# Tuning a nanobody against a ribonuclease P protein

How does a binder grip a surface where arginines sit alongside a glutamate, a histidine and exposed backbone? Each side chain has to suit its neighbours in charge, shape and hydrogen bonding. Here the surface belongs to the ribonuclease P protein component from Halorhodospira, and the binder is a nanobody. The structures are computed, so every effect on binding is a prediction rather than a measurement.

Target sequence: MSADERFPRGARLLRRREFEGVLRAPEWRTANRYFRVSARQNQCGRPRLGLAVPKRVLRLAIQRHRVKRIIRESFRVRQGGLPDHDFVVGVRGAVAEADNATLFSALEELWAHARGRPCDGS

Starting nanobody: QVQLVESGGGSVQAGGSLRLSCAASGSLANILTYGWFRQAPGKEREGVAALFTEDGSTYYANSVKGRFTVSLDNAKNTVYLQMNSLKPEDTALYYCAASSLKDTGPLPVRLYKYWGQGTQVTVSA

This is the structural model for those sequences.
Amino acid sequence: MSADERFPRGARLLRRREFEGVLRAPEWRTANRYFRVSARQNQCGRPRLGLAVPKRVLRLAIQRHRVKRIIRESFRVRQGGLPDHDFVVGVRGAVAEADNATLFSALEELWAHARGRPCDGS
Amino acid sequence: QVQLVESGGGSVQAGGSLRLSCAASGSLANILTYGWFRQAPGKEREGVAALFTEDGSTYYANSVKGRFTVSLDNAKNTVYLQMNSLKPEDTALYYCAASSLKDTGPLPVRLYKYWGQGTQVTVSA
């Protein structure tokens, strides 16, 4: 596994203030049927991931664990091509009935959009 | 998986009106945004209007605001562009487009995955 595909603690958006800042004041926000992504540029030199998977959307813990795992895995594999942004990924109700392949494809769409955002070096 | 077919284009004198239609078919459950674009000869394709399917909110380019209205008939899966008070500078090939994405603002053209063939609108002085 390459260093770009690891998911270290430095790639996690752990501070509540930073997490809430991305949700309150994103530079951009994009959604599809299954997920929404709020993002803003960071000063950390790498992309970071935060998760918004609340009980009001997915009541069962096993549902939340499943979707969180899919989001983290998708980010881990794709992070090498992403801009240095903080990404907060939220879930929409449609995720509960979708199979894993559908959810991975939906996340790929959002990462492709993120790569196409105007930024330095692109 | 999604097909878009425009109709309603034609020639009209300045001050006139036209209504464009865009019939959508195929796998529409994932479509979150419809857009109208136009391209005049020698110019880049530009966004004219957008409609978000989930809440019905709309966006318009400043050059058409107050004159054009985008709407969606969910029963017919048809997007309309009502164009009033037409000007010669509105002359262009008009395209319907669709995306499985939505953004807080208008989506850039590269994020529309599905496109119609276009319908010509010509406004004479």

Numbering runs sequentially along each chain, without an antibody scheme. Every mutation is in the binder, and each candidate is made from the running best and compared with it.

## CDR3 and the CDR1 flank

Problem: In CDR3, S100 hydrogen-bonds to target E109, D103 hydrogen-bonds to target T30 and forms a salt bridge with target R117, and L111 rests against target H113. After S100D, D103I and L111I, is the binder predicted to attach better?

Solution: No, far less well, and no reliable pose emerges. Putting an acid beside target E109 and removing the one that pairs with target R117 are both plausible causes.

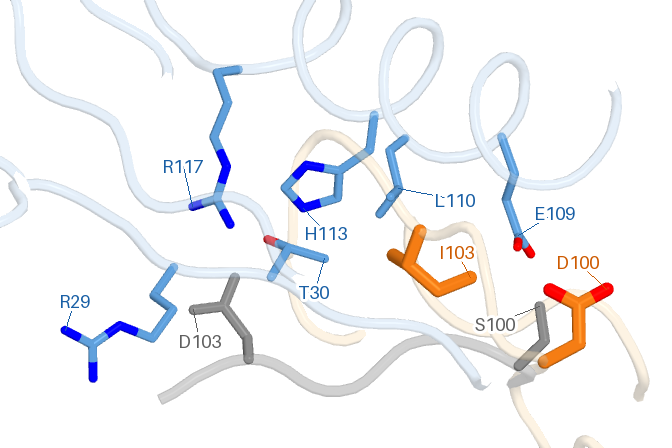
D103I and S100D are overlaid on the starting pose near target T30, E109 and R117, with old side chains gray, new ones orange and target residues blue. These views use one predicted model apiece and draw its polar contacts as dashes; the discussion ignores those that don't recur across predictions.

Problem: Binder Y34, in CDR1, has no lasting contact with the target. Is Y34V a predicted upgrade?

Solution: No, it's a sideways move. Valine makes no steady contact either, which probably explains the indifference.

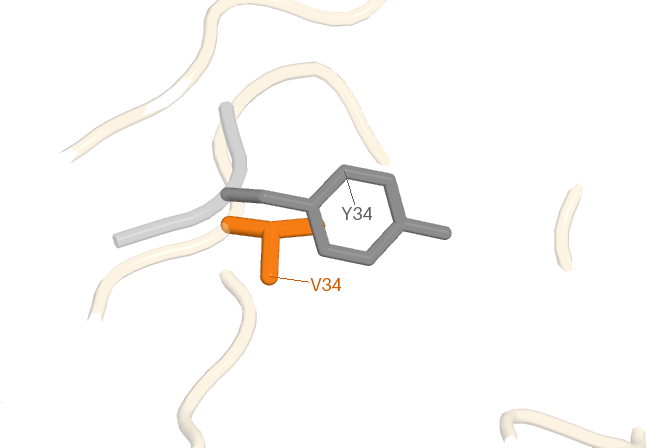
Y34V is shown with no target residue close enough to draw.

Problem: D103 links target T30 and R117. Does D103E leave predicted binding intact?

Solution: Yes, and it improves it. Glutamate keeps both links, packs against target T30 and adds a hydrogen bond to target H113, although binder T104 stops packing against target R29. The extra methylene probably extends the acid's reach. D103E joins the running best.

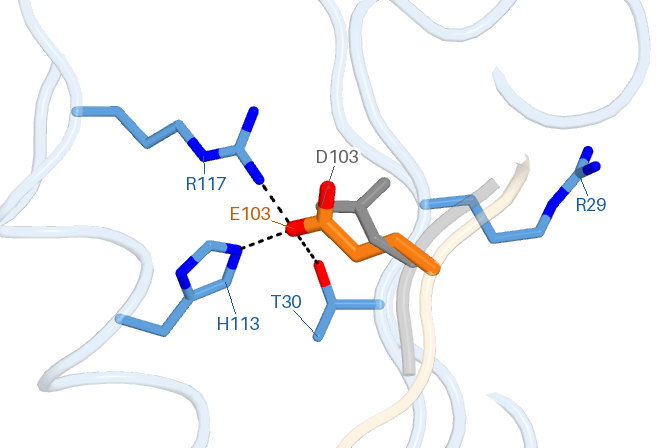
D103E is shown with target R29, T30, H113 and R117.

Problem: K102, in CDR3, pairs backbone to backbone with target A31 and packs against it, while its charge lies near target R92. P108, in the same loop, has no steady contact. What do K102M and P108A do to predicted engagement?

Solution: They probably strengthen it. Methionine keeps both contacts with target A31 and removes the like-charge encounter, a likely benefit, though A108, still out of contact, could contribute. Binder E103 and R110 gain contacts with target H113 as L111 loosens from it. Both mutations carry forward.

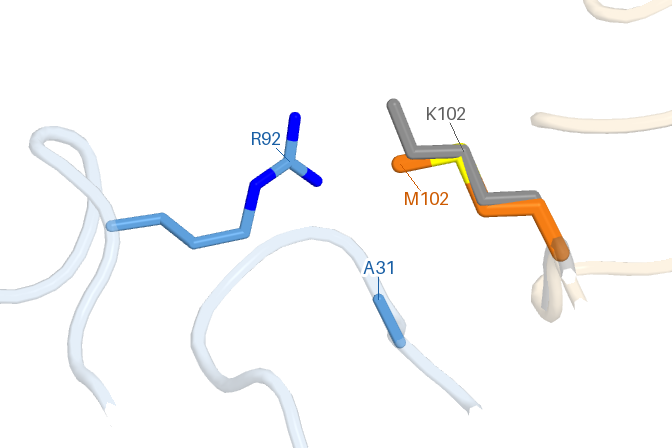
K102M is shown with target A31 and R92.

## The CDR1 edge and its CDR3 neighbours

Problem: Binder A29 only grazes target R33, and binder Y34 has no steady partner. Is the target predicted to be bound less tightly after A29E and Y34V?

Solution: No, about equally tightly. Glutamate also just brushes target R33, and valine stays clear. Opposite charges seem to offer little unless they meet.

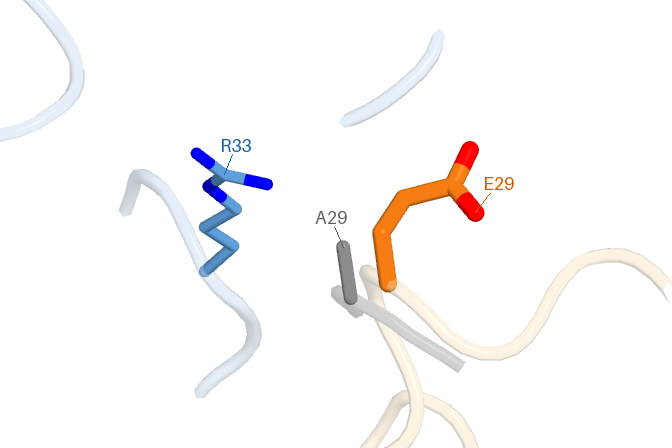
A29E is shown with target R33.

Problem: Binder N30, in CDR1, hydrogen-bonds to target R33, and M102 lies against target A31. Is the N30Y, M102F variant worth pursuing for predicted binding?

Solution: No, it is expected to bind worse. Tyrosine trades the hydrogen bond for packing against target R33 and Y34. Phenylalanine keeps the backbone bond but loses the packing, and binder E103 loses its bond to target T30. Either ring may fit poorly.

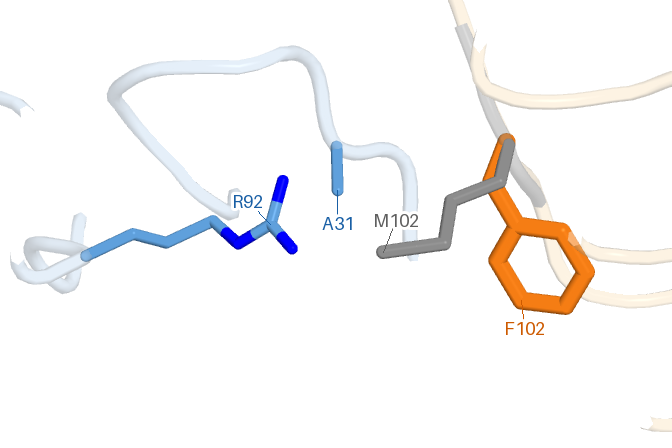
M102F is shown with target A31 and R92.

Problem: In CDR3, T104 pairs backbone to backbone with target R29. R110 hydrogen-bonds to target H113 and G116 and lies along target G116, R117 and P118. Do T104V and R110T improve predicted attachment?

Solution: No, it stays about as before. Yet V104 hardly reaches target R29, T110 merely skims target H113, and binder L101 comes away from target N32. The contacts don't readily explain this tolerance, though relieving repulsion from target R117 may offset the losses.

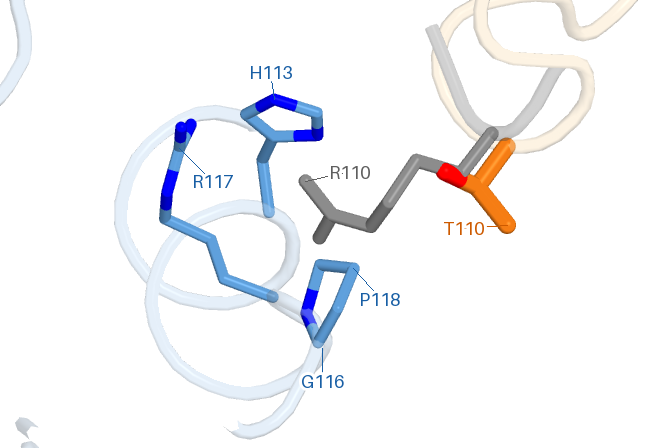
R110T is shown with target H113, G116, R117 and P118.

Problem: Binder L32, in CDR1, packs against target N32, and S100 hydrogen-bonds to target E109. Are L32F and S100D a predicted upgrade?

Solution: No, they're a large downgrade. Phenylalanine shifts to target R33, while aspartate replaces the hydrogen bond with a negative charge beside target E109. Several CDR3 contacts rearrange. Repulsion is the likely culprit, but the ring may share the blame.

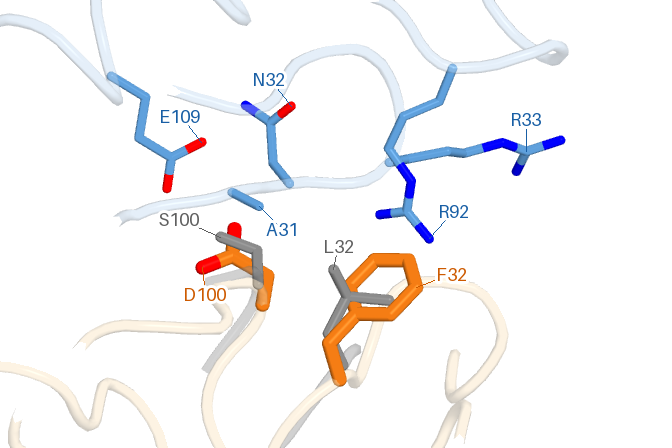
L32F and S100D are shown with target A31, N32, R33, R92 and E109.

Problem: Binder L32 still sits against target N32. Does L32M leave predicted binding intact?

Solution: Yes, essentially untouched. Methionine packs against both target N32 and R33, so this spot apparently accepts a flexible hydrophobic chain without rewarding the added contact.

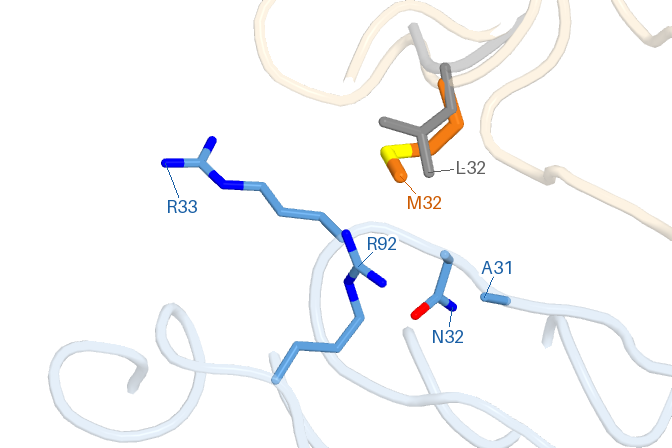
L32M is shown with target A31, N32, R33 and R92.

## CDR3 between the target's strand and helix

Problem: L101 nestles among target T30, N32, E109 and H113. S100 bonds to target E109, and R110 spans target H113 to P118. What do S100N, L101K and R110N mean for predicted engagement?

Solution: It is probably far weaker, and the binder finds no dependable pose. Since an earlier candidate tolerated losing R110, suspicion falls more on the other two, particularly a charged lysine in leucine's packed position.

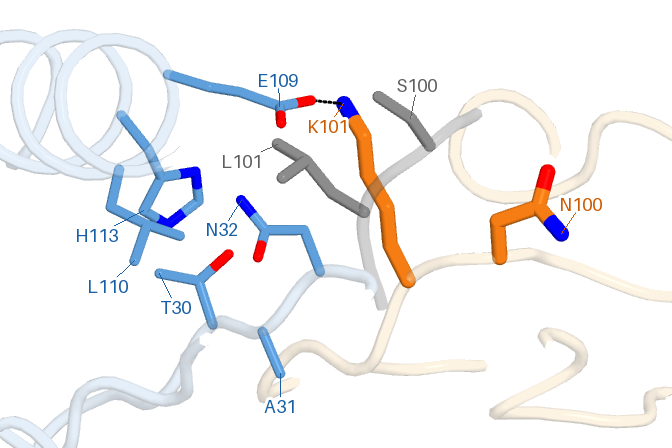
L101K and S100N are shown with target T30, N32, E109 and H113.

Problem: L101 packs between strand and helix, E103 ties together target T30, H113 and R117, and L111 grazes target H113. Is the target predicted to be bound less tightly after L101G, E103A and L111F?

Solution: Yes, far less tightly, with no trustworthy pose. Glycine and alanine strip away central packing and a salt bridge, which could explain the result, though the new ring's part is unknown.

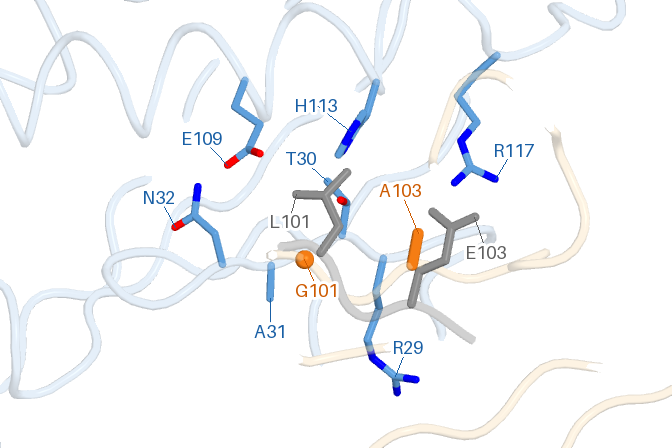
L101G and E103A are shown with target T30, N32, E109, H113 and R117.

Problem: M102 packs against target A31, and L111 has only a glancing contact with target H113. Is the M102E, L111A variant worth pursuing for predicted binding?

Solution: No, it is expected to bind far worse. Glutamate keeps the backbone bond but loses the packing and forms no salt bridge with target R92. Alanine still skims target H113, while binder E103 loses its packing there and its bond to target T30. Position 102 may prefer a neutral chain, though L111A could also matter.

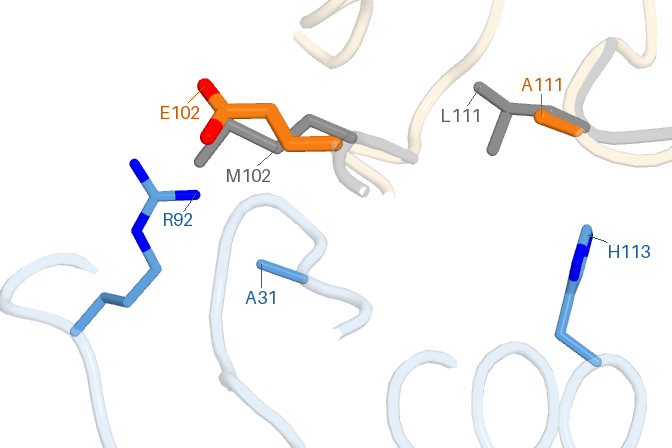
M102E and L111A are shown with target A31, R92 and H113.

Problem: S100 bonds to target E109, E103 forms a salt bridge with target R117, and R110 bonds to target H113 and G116. After S100R, E103Q and R110I, is the binder predicted to attach better?

Solution: No, less well, even though R100 forms a salt bridge with target E109. Glutamine hydrogen-bonds to target H113 and R117 without pairing charges, and isoleucine only packs against target H113 and G116. The new bridge apparently cannot cover what is given up.

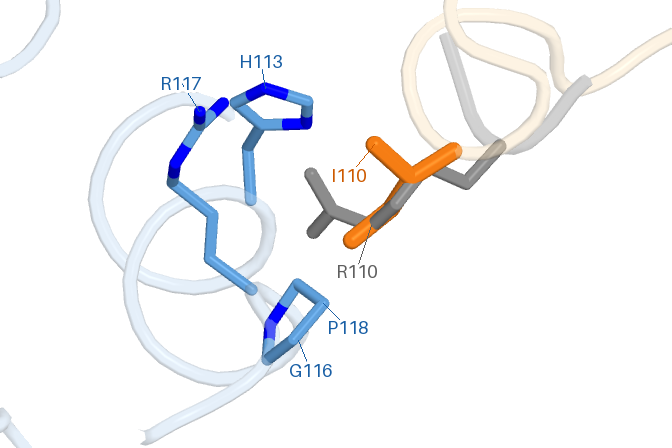
R110I is shown with target H113, G116, R117 and P118.

## CDR2 and CDR3 together

Problem: E54, in CDR2, forms a salt bridge with target R92. S100 bonds to target E109, and T104 to the backbone of target R29. Are E54N, S100D and T104L a predicted upgrade?

Solution: No, they're a steep downgrade, leaving no credible pose. Every candidate containing S100D has fared badly, which points to acid-acid repulsion, but the lost salt bridge and bulkier leucine may add to it.

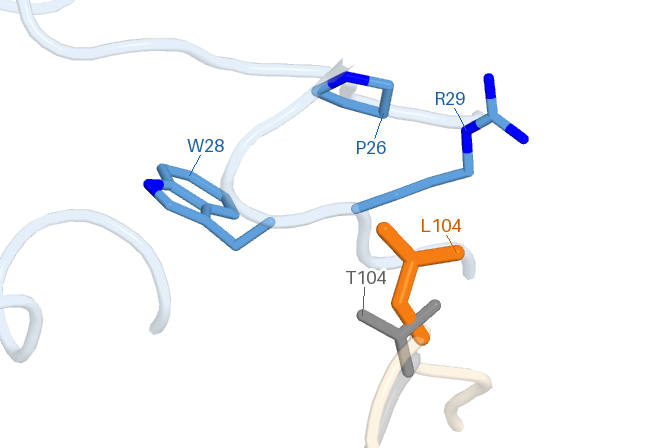
T104L is shown with target P26, W28 and R29.

Problem: S57, in CDR2, has no steady partner, S100 bonds to target E109, and E103 links target T30, H113 and R117. Do S57K, S100T and E103D leave predicted binding intact?

Solution: Yes, and they improve it. Threonine keeps the bond to target E109, aspartate keeps all three polar links, and lysine makes no steady contact. Binder T104 gains packing and another hydrogen bond at target R29, while M102 stops packing against target A31. Because glutamate earlier beat aspartate, the gain may come from the other mutations or the changed surroundings. All three carry forward.

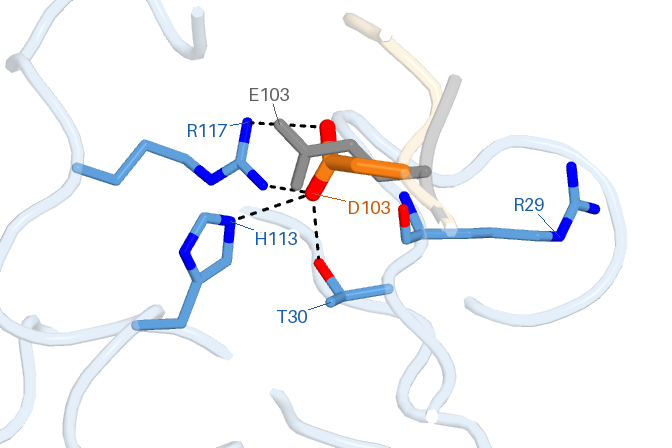
E103D is shown with target R29, T30, H113 and R117.

## What this target wants

That candidate is the overall best, with a confidently modelled interface and far better predicted binding than the start. It carries S57K, S100T, K102M and P108A, with position 103 back at aspartate.

Final nanobody: QVQLVESGGGSVQAGGSLRLSCAASGSLANILTYGWFRQAPGKEREGVAALFTEDGKTYYANSVKGRFTVSLDNAKNTVYLQMNSLKPEDTALYYCAASTLMDTGPLAVRLYKYWGQGTQVTVSA

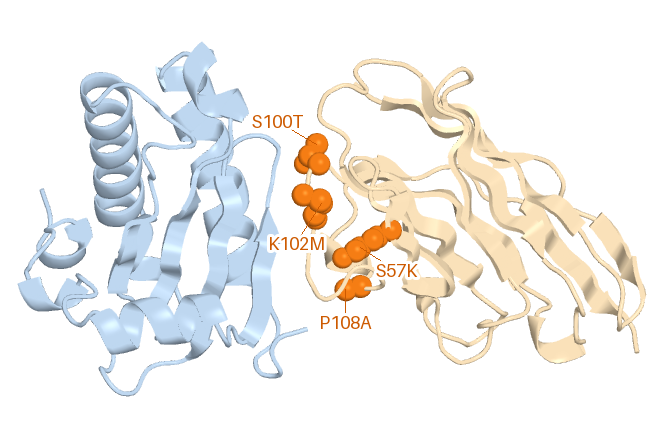
The final complex shows the target in pale blue, the binder in pale orange and side chains that differ from the start as orange spheres.

The predictions favor an interface carried by CDR3. They point to a small hydroxyl at binder position 100 for target E109, leucine at 101 between strand and helix, and neutral, flexible methionine at 102 near target R92. Either acid at 103 can link target T30, H113 and R117, while the backbones at 102 and 104 pair with target A31 and R29.

At the edges, the best design retains binder N30 for target R33 and E54 for target R92, though neither is tested alone. Binder positions 29, 32, 34, 104 and 110 accept some changes without predicted gain.

The predictions argue against an acid at 100, charge or glycine at 101, charge or a ring at 102, and a neutral residue at 103. These warnings are inferences, since each rests on mutations made in combination.